# Nanobody substitutions at a metallophosphoesterase interface

The target was a metallophosphoesterase from Mycobacteriales.

Target sequence: MERALRLLVLADNTDGWPTDAHGRWRLAQLVTETAPDAIISLGDYQAVHARAMAAAGAPAVLGVYGNHCTADYMPAAGIVDLVGDRSSPAKVGQLQLPDGSALRVLAVQGCVRYKPDLDDVLFTQNEYAAALRALPGADLVITHCPPAGINDAPDPAHVGIVALREWVDLHRPRWLLHGHTYENPARHLYGQTEVLYVSGCAVVDLELSGA

Starting nanobody, numbered sequentially rather than by an antibody scheme: EVQLVESGGGLVQPGGSLRLSCAASGRTSRFLAMAWYRQAPGKGRELVAGITGSGSTDYADSVKGRFTISRDNAKNTLYLQMNSLRPEDTAVYYCAAVRSVINYSGVILEEDYRYWGQGTLVTVSS

Modelled complex:
Amino acid sequence: MERALRLLVLADNTDGWPTDAHGRWRLAQLVTETAPDAIISLGDYQAVHARAMAAAGAPAVLGVYGNHCTADYMPAAGIVDLVGDRSSPAKVGQLQLPDGSALRVLAVQGCVRYKPDLDDVLFTQNEYAAALRALPGADLVITHCPPAGINDAPDPAHVGIVALREWVDLHRPRWLLHGHTYENPARHLYGQTEVLYVSGCAVVDLELSGA
Amino acid sequence: EVQLVESGGGLVQPGGSLRLSCAASGRTSRFLAMAWYRQAPGKGRELVAGITGSGSTDYADSVKGRFTISRDNAKNTLYLQMNSLRPEDTAVYYCAAVRSVINYSGVILEEDYRYWGQGTLVTVSS
């Protein structure tokens, strides 16, 4: 039996989002064309974008917050907040597969604190470490900010998460989806982990069968 | 492992017809798109025709009205019906497929295609 999970992944901006003649977003067009199993938001959107995602007709809509996400817009739109607590950097959860089994997911929100603002989703490296140290392994990482040394950048707002790098080294997830940073290859391997960088929009098949 | 195998190439006179087939095997379900590309001697590879999983089609201007792309999902087979062939259609024809597109721009580009066949030669000569 051939199994794949198709995700429509949205991150940071609306590049690649189809529009009608009046400039309104037509995500339902992409859902119809690609038949994704879920829409995954990687964050740095607003309530208006969340409503468009929720209305697109995908079987599931889930996400994490980015560092600029100052309001709880996902629950308000009916989108599953994978972390579920803006004060916690990360959570391991599950995505239900079509065959009734589950894919384990590490969800990570925000980015490394580079400013004092309390409304932004920001955590110190120590806060990330405390949260991630206790978490079990997962097959898929859904994160706004990348691990340190994997598509991160030297400027304060785009520094990678050290504890996430350590978690990836230890647990060797099959896939890692991230946004936030810039000037990265769309796809590369870090050990056995396939790293997928999304800016705007992606349609991604995760191959569940085989090694 | 996905494998794509082309067949149906050969020698044909100008004005003739050929039908190319591409048999897909392995983990072939839910290709986002499949396409035919061709490469003539001394030239770069170019798109001939593409078809999405939903059945939307796209054609190079040089082949519109003469070539028809189609897909049989039950057989995992892609076809290219080539009519009114011209000498400039002489090329190696490649079958290609894609499952994922990252940073999607609304267009599937040649570099998005991850799976390629070995090619089948079409020669159109008087």

Every structure and effect on binding here came from a computational assessment of the interface, and none was measured.

## CDR3 and CDR1

In the first step, the predicted effect of serine in place of the nanobody's Tyr104 was much weaker binding. This CDR3 tyrosine had rested against target Leu30 and Cys201, with a main-chain hydrogen bond to Cys201. The variant could not be placed reliably on the target. Serine can make the same backbone bond, so the missing ring was the probable cause. The starting design remained the baseline.

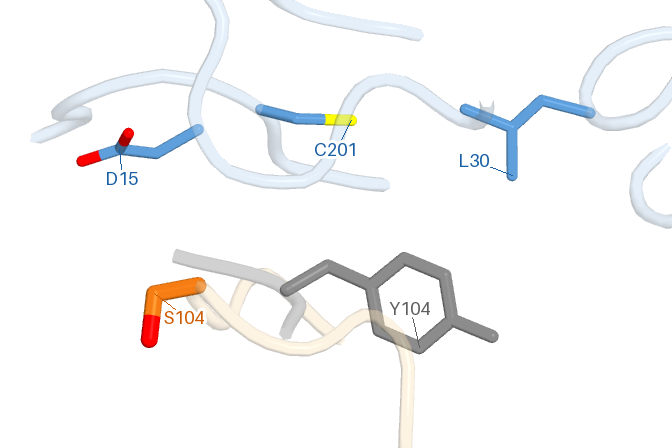
Serine (orange) in place of Tyr104 (gray), overlaid on the earlier pose, with target Asp15, Leu30 and Cys201 in blue. Throughout, dashed lines are the polar contacts of just the one model drawn; the discussion ignores those that don't recur across predictions.

The mutant with asparagine in place of Ser29, in CDR1, was expected to bind less avidly than the baseline. Serine had only grazed target Glu2, and asparagine found no lasting partner. Over in CDR3, Ile102 lost its contact with target Arg187, but the local contacts did not explain the decline.

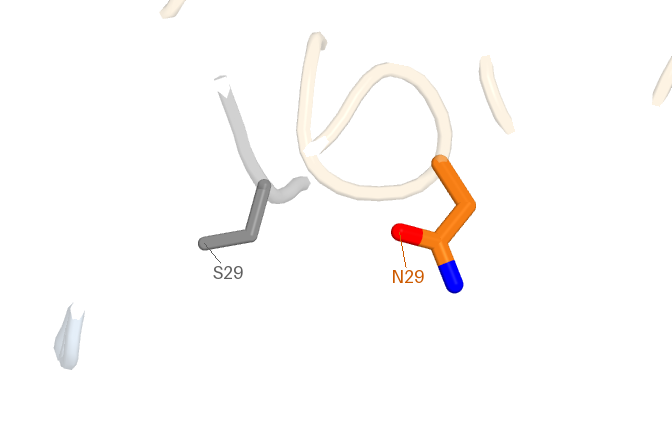
Asparagine in place of Ser29, with the old binder overlaid on the new pose and no target residue near enough to draw.

Alanine in place of Leu32, together with lysine in place of Ser100, was predicted to render the nanobody far less potent at binding. Leu32 had lain against target Thr34 and Val203, while Ser100 had touched target Val204 and hydrogen-bonded to the backbone of Asp205. No dependable pose emerged. Lost nonpolar surface at 32 or crowding at 100 could each have been responsible.

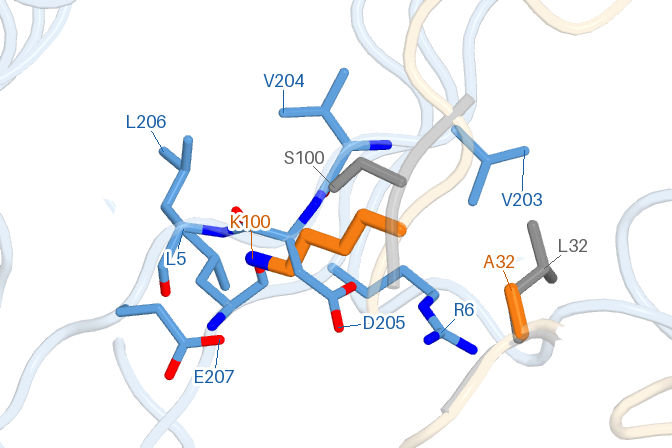
Alanine in place of Leu32 and lysine in place of Ser100, overlaid on the earlier pose near target Val203, Val204 and Asp205.

With phenylalanine in place of both Ser100 and Tyr104, computed affinity went down sharply, and the nanobody's position became uncertain. Phenylalanine at 100 could not offer serine's hydroxyl to the backbone of target Asp205, and it needed much more room. At 104 it kept the ring that had met target Leu30 but dropped the hydroxyl. The two effects could not be separated.

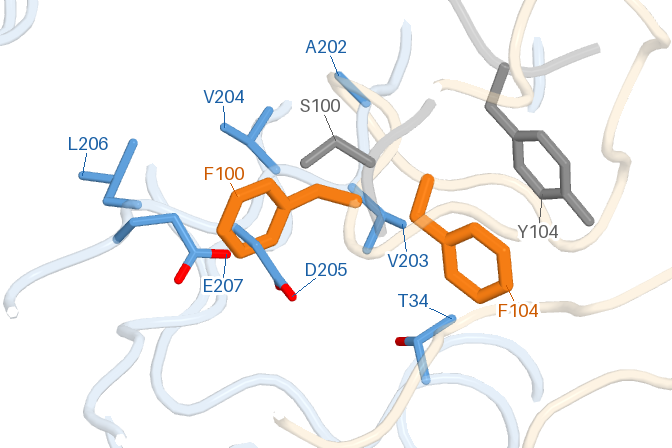
Phenylalanine in place of Ser100 and Tyr104, overlaid on the earlier pose near target Thr34, Val203, Val204 and Asp205.

## CDR2 and the base of CDR3

For the variant with isoleucine in place of Gly53 and phenylalanine in place of Arg99, the modelled interface bound better, and this became the baseline. Gly53 had made no consistent contact, whereas Ile53 reached target Thr34, whose methyl group suits a nonpolar neighbour. Phe99 stayed against target Asp205 but gave up arginine's salt bridges to Glu2 and Glu207.

Elsewhere in the nanobody, Ser54 gained contact with target Glu33, and Tyr104 with target Val203. Ile102 came away from target Arg187 and Leu196, and Asn103 lost its hydrogen bond to the backbone of target Ser199. The new packing apparently outweighed these losses, though neither substitution could be credited alone.

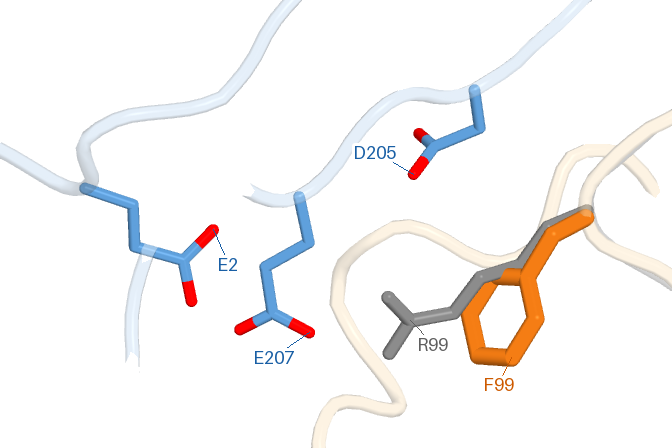
Phenylalanine in place of Arg99, with target Glu2, Asp205 and Glu207.

## Arg30 in CDR1 and positions along CDR3

The predicted effect of aspartate in place of Arg30 was much weaker binding. In this baseline, the arginine lay against target Glu2 and Ala4, formed a salt bridge with Asp205 and made a backbone hydrogen bond to Arg6. Aspartate might have eased repulsion from the positive Arg6, yet no reliable complex was obtained. Putting a negative charge among the target's acidic residues plausibly cost more than it gained.

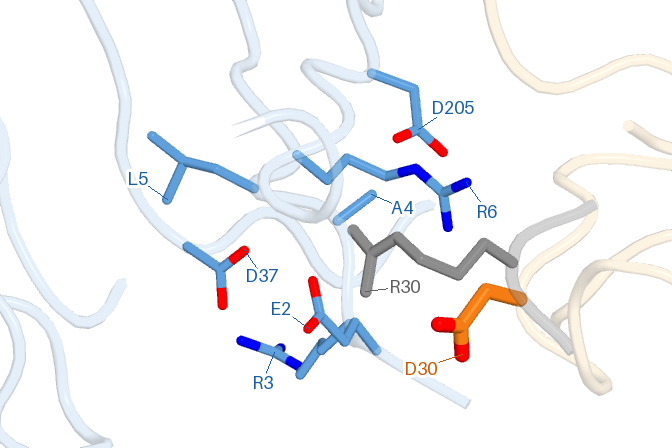
Aspartate in place of Arg30, with target Glu2, Ala4, Arg6, Asp37 and Asp205.

The mutant with methionine in place of Arg30 and phenylalanine in place of Tyr104 was expected to bind far less avidly than the baseline. It had no trustworthy pose. Methionine kept a long side chain but could not form the salt bridge to target Asp205. Phenylalanine removed the hydroxyl from a residue now nestled among target Leu30, Thr34, Cys201 and Val203. Either loss could have mattered.

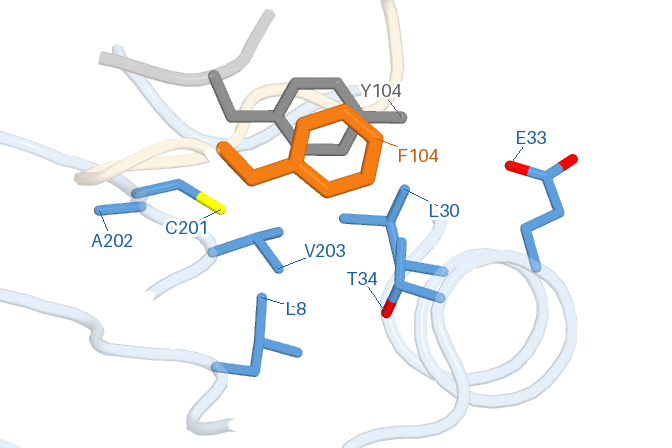
Phenylalanine in place of Tyr104, overlaid on the earlier pose near target Leu30, Glu33, Thr34, Cys201 and Val203.

Histidine in place of Phe99, again with phenylalanine in place of Tyr104, was predicted to make the nanobody a much less potent binder. Histidine put a smaller, more polar ring where Phe99 had leaned on target Asp205, and the variant's placement was too uncertain to read contacts from. Suspicion fell on the repeatedly removed tyrosine hydroxyl, but that removal had not been tested alone.

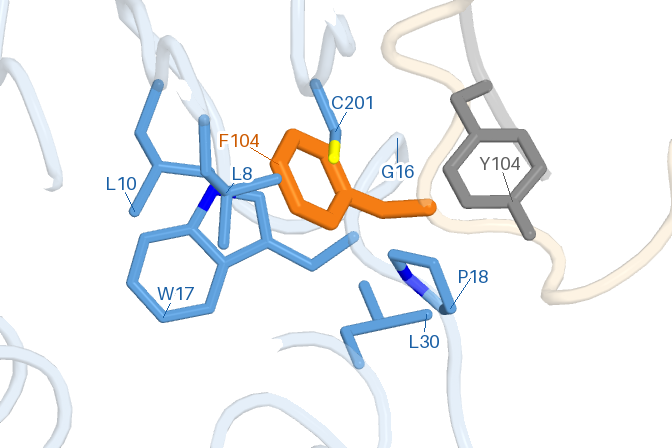
Phenylalanine in place of Tyr104, overlaid on the earlier pose near target Trp17, Pro18, Leu30 and Cys201.

With tyrosine in place of Ser105, computed affinity went down. Serine had just brushed target Pro18. Aromatic rings often stack well on proline, but this tyrosine made no persistent contact with the target. It may have added bulk with nowhere useful to go, although the contacts gave no clear reason for the drop.

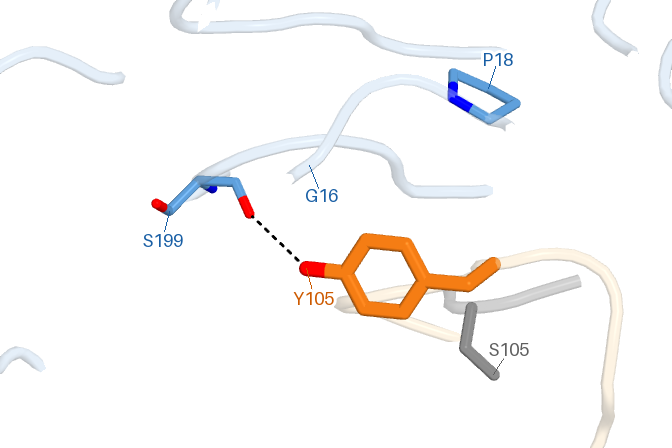
Tyrosine in place of Ser105, with target Gly16, Pro18 and Ser199.

For the variant with tryptophan in place of Arg114, the modelled interface bound worse. This CDR3 arginine had sat close to target Arg187, so removing its charge should have relieved some repulsion. Tryptophan, however, established no stable contact of its own. The contacts left the result unexplained; one possibility was that arginine helped maintain the loop's shape.

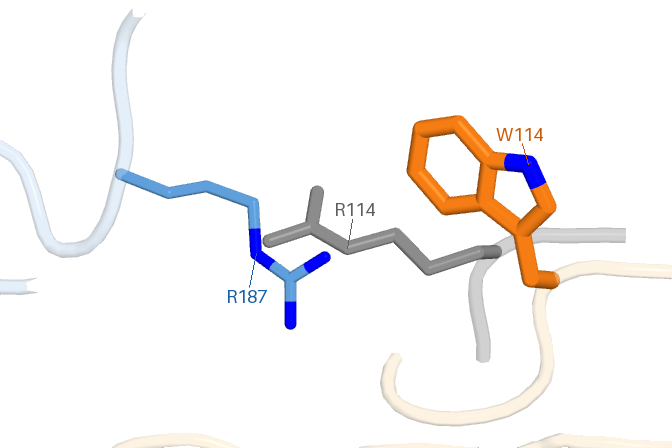
Tryptophan in place of Arg114, with target Arg187.

## The patches around target Glu33 and Leu196

The predicted effect of glycine in place of Ser54 and leucine in place of Ile102 was stronger binding, and both were carried into the baseline. Ser54 had simply rested on target Glu33, whereas Gly54 formed a backbone-to-backbone hydrogen bond with it, perhaps because glycine allows conformations that serine disfavors. Leu102 kept isoleucine's contact with target Ala186 and exchanged Ala202 for Arg187 and Leu196, suggesting that branching farther from the backbone suited this patch.

In addition, the nanobody's Ile53 reached target Arg6 and its Tyr104 hydrogen-bonded to target Glu33, while Asn103 lost its main-chain bond to target Cys201. The gain belonged to the two substitutions jointly.

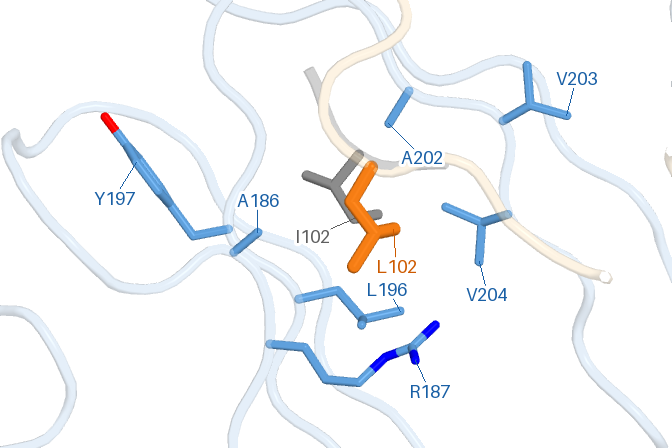
Leucine in place of Ile102, with target Ala186, Arg187, Leu196 and Ala202.

The mutant with isoleucine in place of Thr52 was expected to bind more avidly, and it became the baseline. This CDR2 threonine had hydrogen-bonded to the backbone of target Glu33. Isoleucine, similarly branched but nonpolar, packed against that residue instead. The nanobody's Arg30 regained its contact with target Ala4 and its salt bridge to Asp205, while Tyr104 lost its hydrogen bond to target Glu33. Better packing, or the accompanying adjustment at Arg30, seemed worth more than the lost hydrogen bonds.

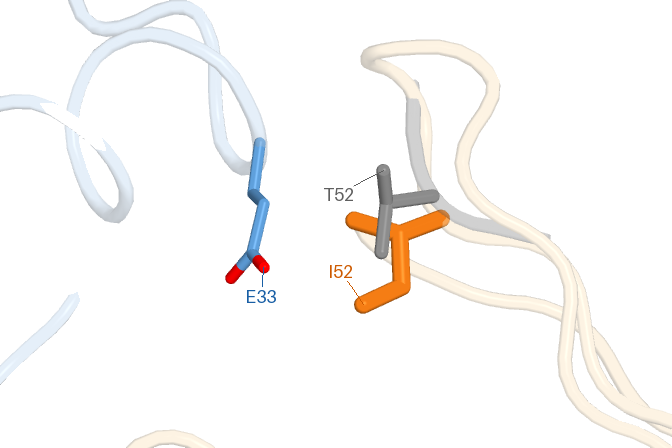
Isoleucine in place of Thr52, with target Glu33.

## CDR3 along the target strand from Cys201 to Asp205

Aspartate in place of Tyr104, with alanine in place of Gly106, was predicted to render the nanobody far less potent at binding. No convincing pose was found. Aspartate brought a short, charged side chain to the largely nonpolar patch of target Leu30, Thr34, Cys201 and Val203, probably a poor match. Gly106 had only skimmed target Pro18, Arg26 and Glu33, but alanine could also have strained the loop.

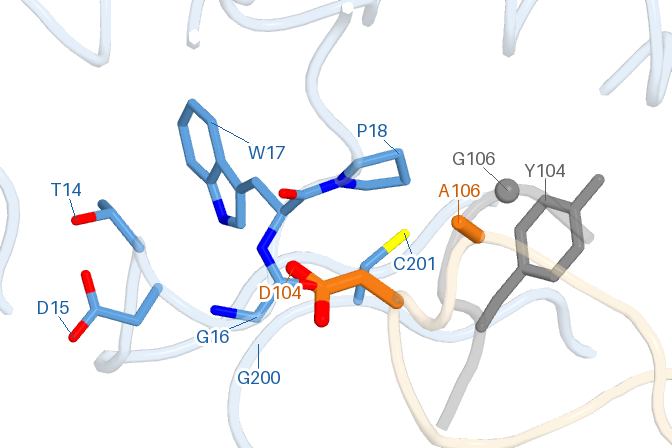
Aspartate in place of Tyr104 and alanine in place of Gly106, overlaid on the earlier pose near target Asp15, Pro18 and Cys201.

With methionine in place of Val101 and leucine in place of Tyr104, computed affinity went down steeply. Both positions kept their main-chain hydrogen bonds, to target Val203 and Cys201 respectively. Leu104 still touched target Leu30 and Cys201 but no longer reached Thr34 or Val203. This suggested that leucine covered too little of the patch, though methionine may have contributed.

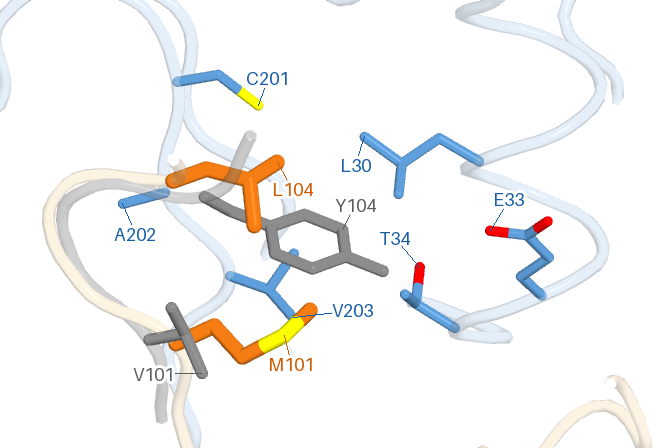
Methionine in place of Val101 and leucine in place of Tyr104, with target Leu30, Thr34, Cys201 and Val203.

For the variant with asparagine in place of Ser100 and aspartate in place of Leu102, the modelled interface bound much worse. Asn100 touched and hydrogen-bonded to target Arg187, abandoning serine's bond to the Asp205 backbone. Asp102 stayed on target Ala186 and formed a salt bridge with Arg187, but lost Leu196. The nanobody's Tyr104 recovered its hydrogen bond to target Glu33, while Arg30 lost target Ala4 and Asp205. Polar groups must shed water to pair up, and the new pairings presumably did not repay what was lost.

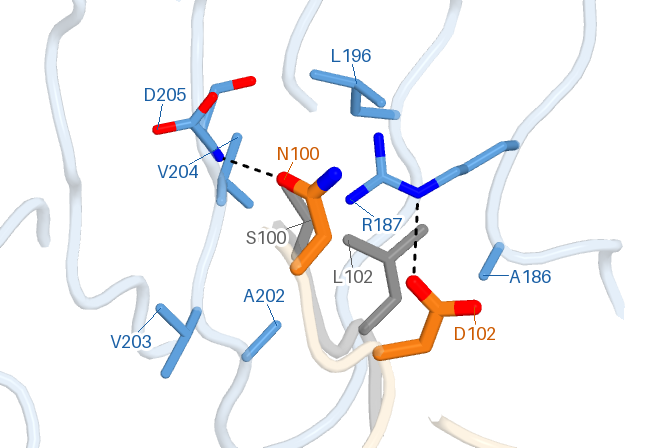
Asparagine in place of Ser100 and aspartate in place of Leu102, with target Ala186, Arg187, Leu196 and Asp205.

The predicted effect of isoleucine in place of Val101 was binding neither appreciably stronger nor weaker, so the baseline kept valine. Both residues made the same backbone-to-backbone hydrogen bond with target Val203. The position appeared to work through its main chain, and both side chains favor the extended shape needed for strand pairing.

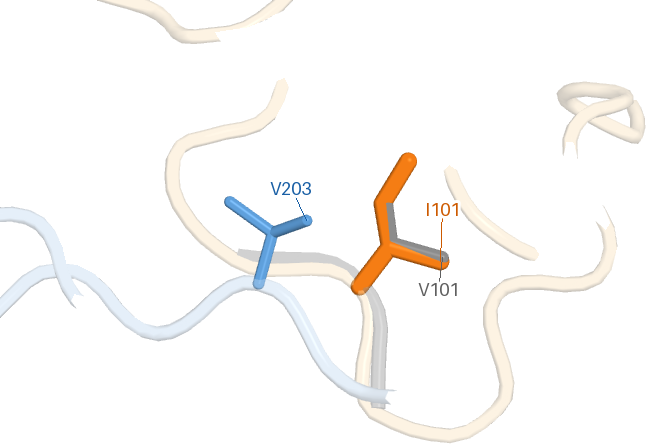
Isoleucine in place of Val101, with target Val203.

## The whole interface

The best design carried isoleucine in place of both Thr52 and Gly53, glycine in place of Ser54, phenylalanine in place of Arg99 and leucine in place of Ile102. Its interface was modelled with confidence, and it was predicted to bind far better than the starting nanobody.

Final sequence: EVQLVESGGGLVQPGGSLRLSCAASGRTSRFLAMAWYRQAPGKGRELVAGIIIGGSTDYADSVKGRFTISRDNAKNTLYLQMNSLRPEDTAVYYCAAVFSVLNYSGVILEEDYRYWGQGTLVTVSS

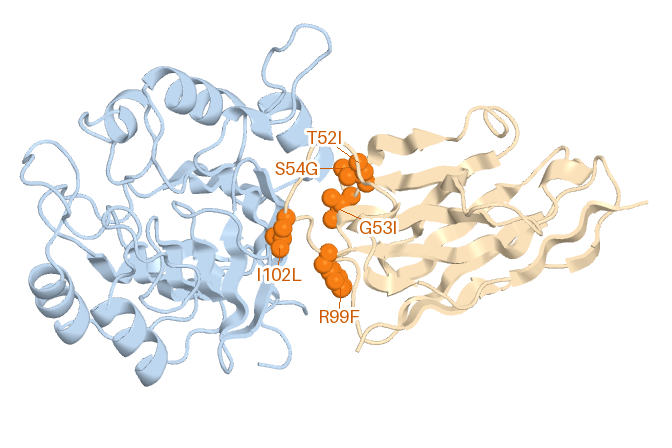
The final complex, with the target in pale blue, the nanobody in pale orange and side chains that differ from the start as orange spheres.

Overall, the predictions favored a CDR3 running along the target strand from Cys201 to Asp205. That meant a small hydrogen-bonding serine at 100, valine or isoleucine at 101, and a nonpolar residue such as leucine at 102, facing target Ala186 and Leu196. Tyrosine at 104 covered target Leu30, Thr34, Cys201 and Val203. Every variant lacking it fared much worse, although only serine was tested alone.

In CDR2, the predictions favored isoleucines at 52 and 53 against target Glu33 and Thr34, followed by glycine for a backbone hydrogen bond. Only the gain at 52 was isolated in a single step. CDR1 did best keeping Arg30 near target Asp37 and Asp205, and Leu32 against target Thr34 and Val203. Position 99 could do without its salt bridges, at least with phenylalanine there and Ile53 present.

The changes to avoid were a negative charge at 30, replacement of Tyr104, and the larger residues tried at 29, 105 and 114, which gained no contacts. On the evidence of paired substitutions, the predictions also disfavored enlarging Ser100 or trading the nonpolar packing at 102 for a salt bridge.